# Shaping a minibinder against Cas2

The target was CRISPR-associated endoribonuclease Cas2 1 from Chloroflexus aurantiacus: MFYLISYDISVDQRRLKIAKLLEGYGQRVLESVFECDLELPAYRQLRQKLNRLIKDEEGDRLRIYRLCASCREQIEIIGDGPPPETSQDIYII

The starting binder had 87 residues: SSAALRARLARLEALFENNRQHFEYYTRQSKRLKKLIKTGSVSSKSKKYKLLEKKFRAKVAKAKIAKHRANMRILQAKIREVKRLLQ

Folding the sequences together gives this model.
Amino acid sequence: MFYLISYDISVDQRRLKIAKLLEGYGQRVLESVFECDLELPAYRQLRQKLNRLIKDEEGDRLRIYRLCASCREQIEIIGDGPPPETSQDIYII
Amino acid sequence: SSAALRARLARLEALFENNRQHFEYYTRQSKRLKKLIKTGSVSSKSKKYKLLEKKFRAKVAKAKIAKHRANMRILQAKIREVKRLLQ
């Protein structure tokens, strides 16, 4: 499934930790927005790790949007930014 | 069959173009981050972590450049072979 993850975290050290976590699961497309194409087990692991890092008592905010296949094909990019990554294995194509 | 080869060629060319766009983006991003790192000074704790984040992003960008370059080389070879078979 394709997930868009956006966060607003005021503490710089915690924000860097979340960015480092998300780089292991997807691609940064904006300052605080990642795109992640994940199977359900990997998504559950990511969600659990995000829950451990977020401190809602300190005003941390994070949103996850699940996009259907047809919707992600219609992503428009204005300005400089990477296209969505593909999960296609280049060695077997 | 010729139809199967043309379908495979279309998928390979789309994947090559995706990798080419990623390679170009991360090349530009690497240059932007390098400039920001050179002009940044560490005068506070907040600026320290902002600089660390830029350095991390630069490291990621360099890894992405290498990945997409390697993918493009592999895909180019596959595309050449499929085009040869279609002659």
């Amino acid at each position: 499934m394709f997930y868009l993850i956006s966060y607003d975290i005021s503490v710089d050290q915690r924000r860097l930790k979340i960015a480092k976590l998300l780089e292991g699961y997807g691609q940064r497309v904006l300052e605080s927005v990642f795109e992640c194409d994940l199977e359900l087990p990997a998504y559950r692991q990511l969600r659990q790790k995000l829950n451990r890092l977020i401190k809602d008592e300190e005003g941390d905010r994070l949103r996850i949007y699940r996009l259907c296949a047809s919707c992600r094909e219609q992503i428009e990019i204005i300005g400089d930014g990477p296209p969505p990554e593909t999960s296609q294995d280049i060695y077997i194509i | 069959s010729s139809a199967a080869l043309r379908a495979r060629l279309a998928r390979l060319e789309a994947l090559f173009e995706n990798n080419r766009q990623h390679f170009e983006y991360y090349t530009r991003q690497s240059k932007r981050l390098k400039k920001l790192i050179k002009t940044g000074s560490v005068s506070s704790k907040s600026k320290k972590y902002k600089l660390l984040e830029k350095k991390f992003r630069a490291k990621v960008a360099k890894a992405k450049i290498a990945k997409h370059r390697a993918n493009m080389r592999i895909l180019q070879a596959k595309i050449r072979e499929v085009k040869r078979l279609l002659q």

The binder's two helices covered a site of mixed chemistry. Helix 1 followed the target's proline-rich tail, from D80 to I93, and also reached target Q27. Helix 2 crossed a largely charged target surface, including D12, R15, L16, K20, E23, R28 and E31, before meeting the tail's hydrophobic end.

All structures and binding outcomes here were computed rather than measured. Each step applied one or more swaps to the baseline, the best binder so far.

## 1. E53K, F56W and R57W

With these swaps made, predicted recognition of the target deteriorated, and the baseline stood. Binder E53 had formed salt bridges with target R15 and R28; lysine paired with target E31 instead and brought a positive charge near R15. Binder W56 kept only target K20 among phenylalanine's partners, and W57 gave up a salt bridge to target E31. The charge reversal was a plausible liability, but its effect could not be separated from the tryptophans'.

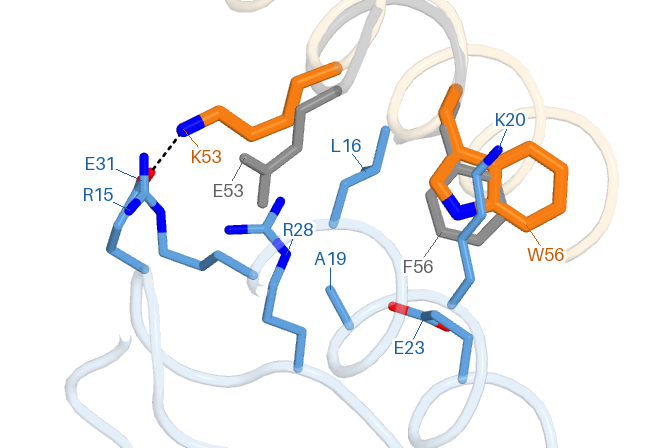
Binder swaps E53K and F56W (old side chains gray, new orange) beside target R15, L16, K20, R28 and E31 (blue). Each close-up shows one of several predicted models, with close polar atoms joined by dashes; the text counts only contacts that most of the models share.

## 2. Y25W, K50E and R57K

Computed affinity decreased after these swaps, which were dropped. Binder W25 stayed against target G81 and P82 and hydrogen-bonded to D80, while K57 preserved arginine's contacts. Binder E50, however, lost lysine's salt bridge to target D12, and binder S46 lost its hydrogen bond there too. Releasing that aspartate may have contributed to the decline.

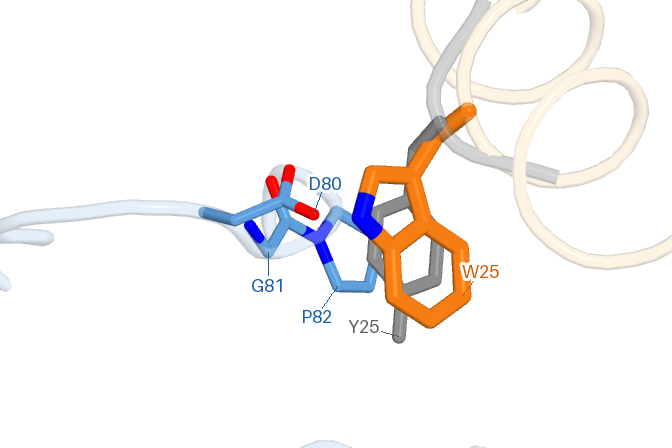
Binder swap Y25W beside target D80, G81 and P82.

## 3. E53Q, R57E and N71T

This combination seemed to diminish predicted affinity greatly and was discarded. No reliable binding arrangement emerged, so only the old contacts offered clues. The swaps removed the charge that had paired with target R15 and R28, put an acid where arginine had paired with target E31, and altered a neighbor of target I90.

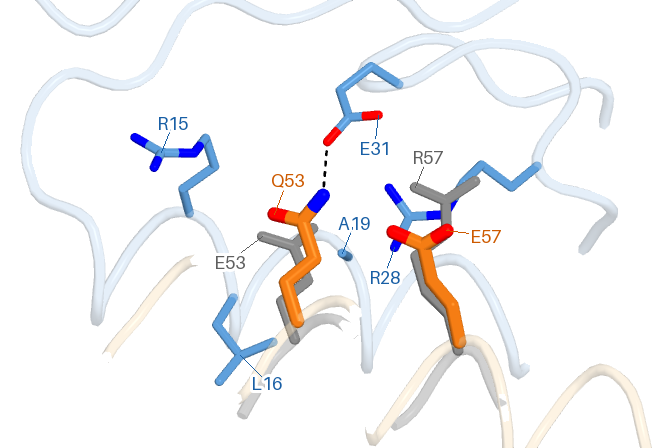
Binder swaps E53Q and R57E with target R15, L16, R28 and E31.

## 4. L52M, R57E and I74F

With these swaps, the binder ranked far below the baseline in predicted binding and was set aside. Its placement was again uncertain. Binder L52 had only grazed target L16, whereas I74 had rested on target I90 and Y91. R57E was shared with the previous step, suggesting repulsion from target E31, although that swap was never tested alone.

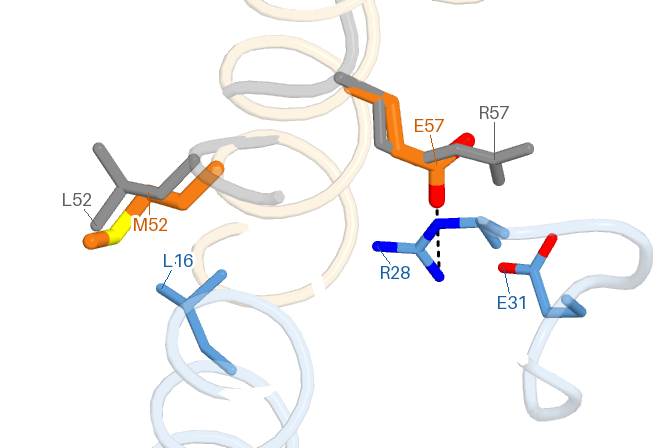
Binder swaps R57E and L52M with target L16, R28 and E31.

## 5. K78M

Once this swap was made, modelled recognition improved, giving a new baseline. Lysine had hydrogen-bonded to the backbone of target I93; methionine merely brushed target I90 and I93. A nonpolar side chain might have suited those isoleucines, but such light contact did not readily explain the gain.

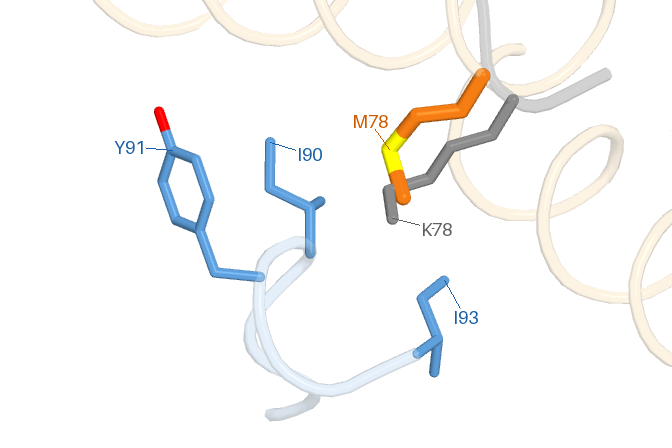
Binder swap K78M beside target I90, Y91 and I93.

## 6. L52K, E53D and R57Q

Following these swaps, expected affinity decreased, so the baseline remained. Binder K52 settled against target L16, and Q57 replaced the salt bridge to target E31 with a hydrogen bond. The shorter acid, D53, paired with target R28 instead of R15 and lay near the like-charged E31. Binder K54 gained a salt bridge to target E31, while binder K50 lost its own to target D12. No single swap could be blamed.

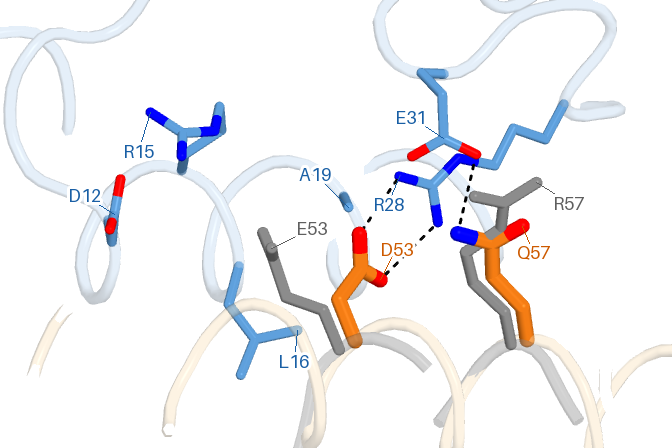
Binder swaps E53D and R57Q with target D12, R15, R28 and E31.

## 7. H22N, G40A and M78K

These swaps appeared to enhance predicted affinity, and all were carried forward. Binder N22 kept histidine's hydrogen bonds to target Q27 and the P83 backbone but no longer touched E85. Binder K64 and H68 now lay against target E85, with H68 adding a hydrogen bond, perhaps because the smaller asparagine left room. Binder A40, in the loop, made no lasting target contact, and K78 regained its bond to the target I93 backbone. Since this reversed step 5, the advantage over the starting binder belonged to H22N, G40A or both.

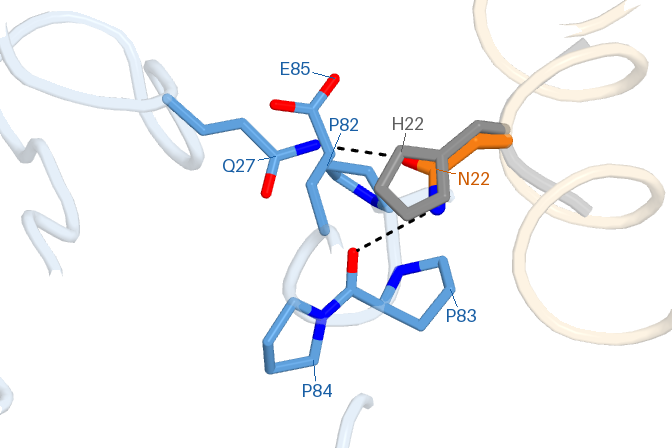
Binder swap H22N beside target Q27, P83 and E85.

## 8. Y49L

With Y49L, the binder ranked alongside the baseline in computed binding, and tyrosine was retained. Leucine leaned on target D12 and Q13 just as tyrosine had, suggesting that this contact required neither an aromatic ring nor a hydroxyl group.

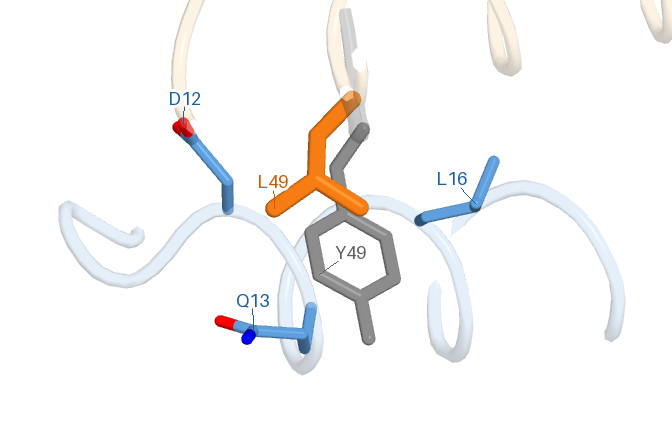
Binder swap Y49L beside target D12, Q13 and L16.

## 9. E53D

When E53D was made alone, predicted recognition improved slightly, and the swap joined the baseline. Aspartate kept the contact with target L16 and the salt bridge to target R28, but lost the bridge to target R15 and approached the negative charge of E31. These contacts did not explain the small gain.

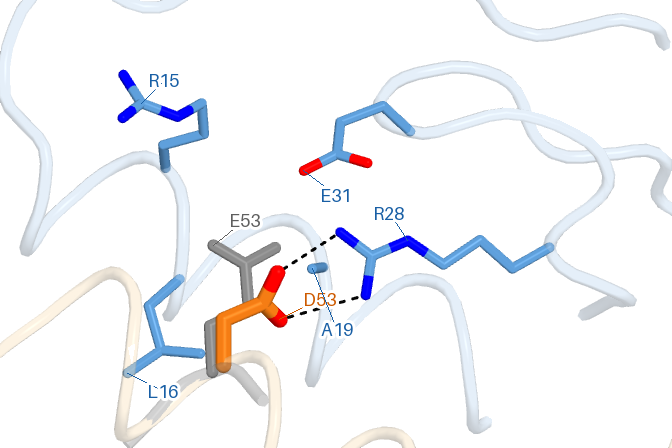
Binder swap E53D among target R15, L16, R28 and E31.

## 10. L15Q, N22Y and K78F

Modelled affinity fell after these swaps, and none was kept. Binder Q15 exchanged leucine's contacts with target T86, Q88 and I93 for I90 and Y91. Binder Y22 kept asparagine's hydrogen bonds and extended over more of the target's prolines, while F78 touched target I92 and lost the bond to I93. Binder R8 and L12 also let go of target I93, although binder R11 gained a bond to it. Disturbing the tail's end may have outweighed the new contacts.

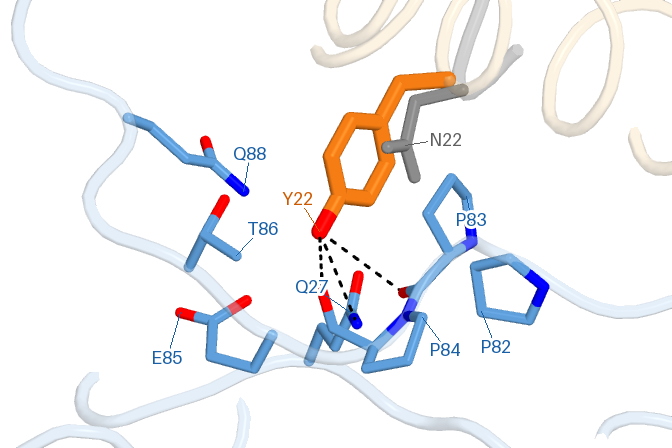
Binder swap N22Y beside target Q27, P82, P83 and P84.

## 11. V60R, H68K and N71M

This set seemed to diminish computed affinity, leaving the baseline unchanged. Binder R60 and K68 formed salt bridges with target E23 and E85, respectively, acids their predecessors had already touched. Binder M71 met target Q88 instead of I90, and binder L15 lost contact with target T86 and Q88. Exposed salt bridges often yield little because water competes for the charges, so these may not have offset the altered packing.

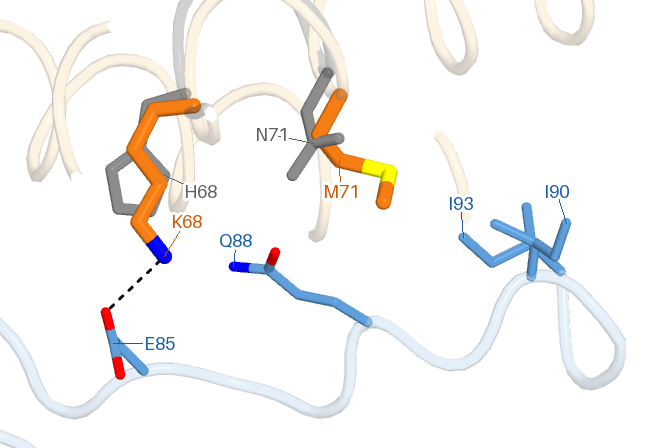
Binder swaps H68K and N71M with target E85, Q88 and I90.

## 12. N22L, S46A and F56R

With these swaps, the binder ranked below the baseline in predicted affinity and was not retained. Leucine could not supply asparagine's hydrogen bonds to target Q27 and P83, nor alanine the serine's bond to target D12. Binder R56 gained a salt bridge to target E23 but approached the like-charged target R28. Both the missing bonds and the repulsion were possible costs.

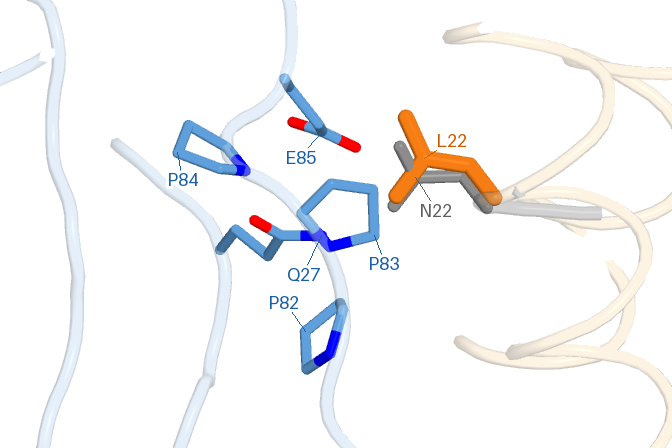
Binder swap N22L beside target Q27, P82, P83 and E85.

## 13. K47A, L52K and R57Q

Once these swaps were made, modelled recognition improved slightly, establishing a new baseline. Binder position 47 had no persistent target contact before or after. Binder K52 engaged target L16 more fully than leucine had. Binder Q57 stayed against target R28 without arginine's like charge and hydrogen-bonded to target E31, whose salt bridge passed to binder K54.

L52K, E53D and R57Q had fared worse together in step 6, when binder positions 22, 40, 47 and 78 differed. Their value apparently depended on the surrounding sequence.

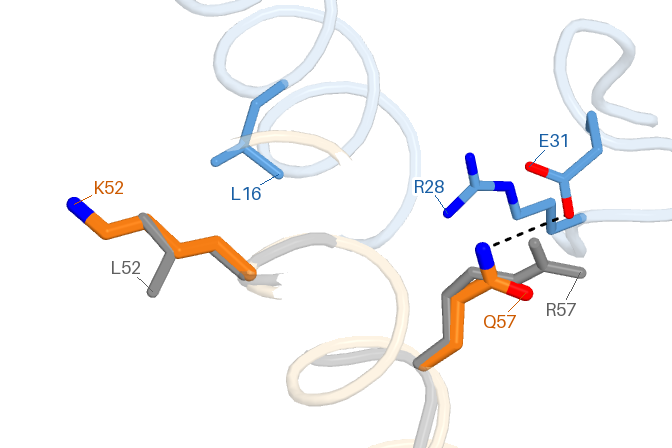
Binder swaps R57Q and L52K with target L16, R28 and E31.

## 14. K54N

After K54N, expected affinity stayed about the same, and the baseline kept lysine. Asparagine lost the salt bridge to target E31, and binder Q57 lost its hydrogen bond there. Binder K50 paired with that glutamate instead, which may have compensated.

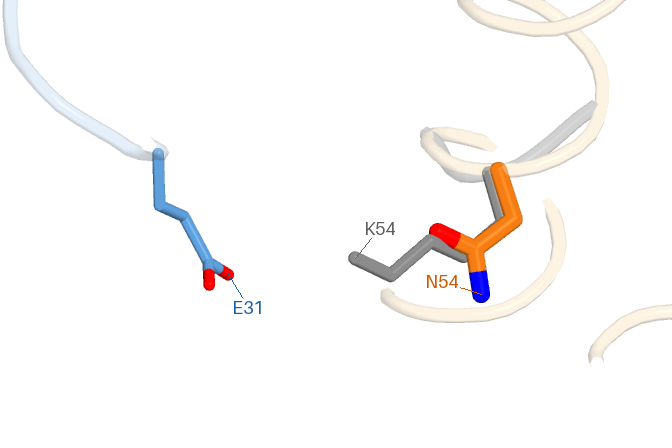
Binder swap K54N with target E31.

## 15. Q57R

This reversal seemed to leave predicted affinity intact, so glutamine stayed. Arginine recovered its salt bridge to target E31 but again sat near target R28, while binder K54 lost its bridge to E31. The apparent balance suggested that R57Q alone had not driven the gain in step 13.

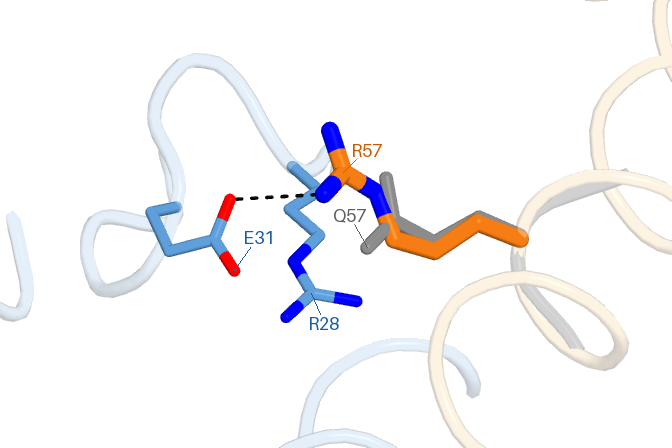
Binder swap Q57R beside target R28 and E31.

## The resulting binder

The best design was that of step 13: SSAALRARLARLEALFENNRQNFEYYTRQSKRLKKLIKTASVSSKSAKYKLKDKKFQAKVAKAKIAKHRANMRILQAKIREVKRLLQ

It carried H22N, G40A, K47A, L52K, E53D and R57Q. Its predicted binding ranked far above that of the starting binder, and its interface was modelled with confidence.

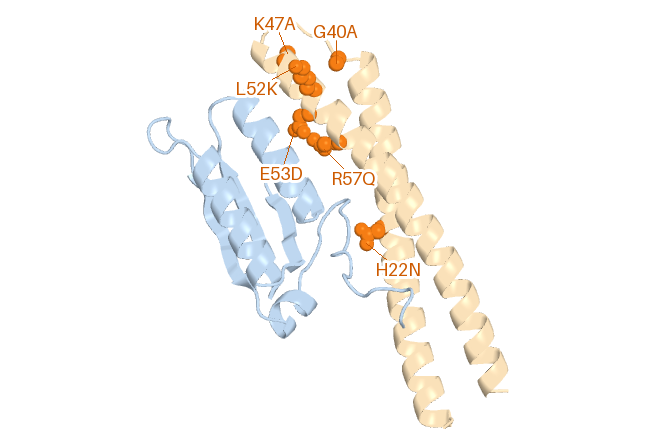
The final complex, with the target pale blue, the binder pale orange and side chains that differ from the start as orange spheres.

## What the target wanted from a binder

Along the target's tail, the predictions favored nonpolar packing combined with hydrogen bonds to its backbone. Binder L12, L15, I74 and L75 covered the hydrophobic end, while binder R8 and K78 bonded to target I93; methionine also served at position 78. Binder Y25 lay along target D80 to P82, and binder R28 and R32 paired with target D80. At binder position 22, the favored designs carried a small hydrogen-bonding asparagine, with binder K64 and H68 engaging target E85.

On the charged surface, the predictions favored an acid at binder position 53 facing target R28, with aspartate slightly ahead of glutamate. They accepted glutamine or arginine at 57, tyrosine or leucine at 49, and any of several basic binder residues as the partner for target E31. The best design also kept binder F56 against target K20 and E23, and binder S46 bonded to target D12.

The strongest predicted warning was against glutamate at binder position 57. Lysine at 53, glutamate at 50, leucine or tyrosine at 22, and replacements for binder L15, F56 or N71 also appeared only in lower-ranked designs, although always alongside other swaps.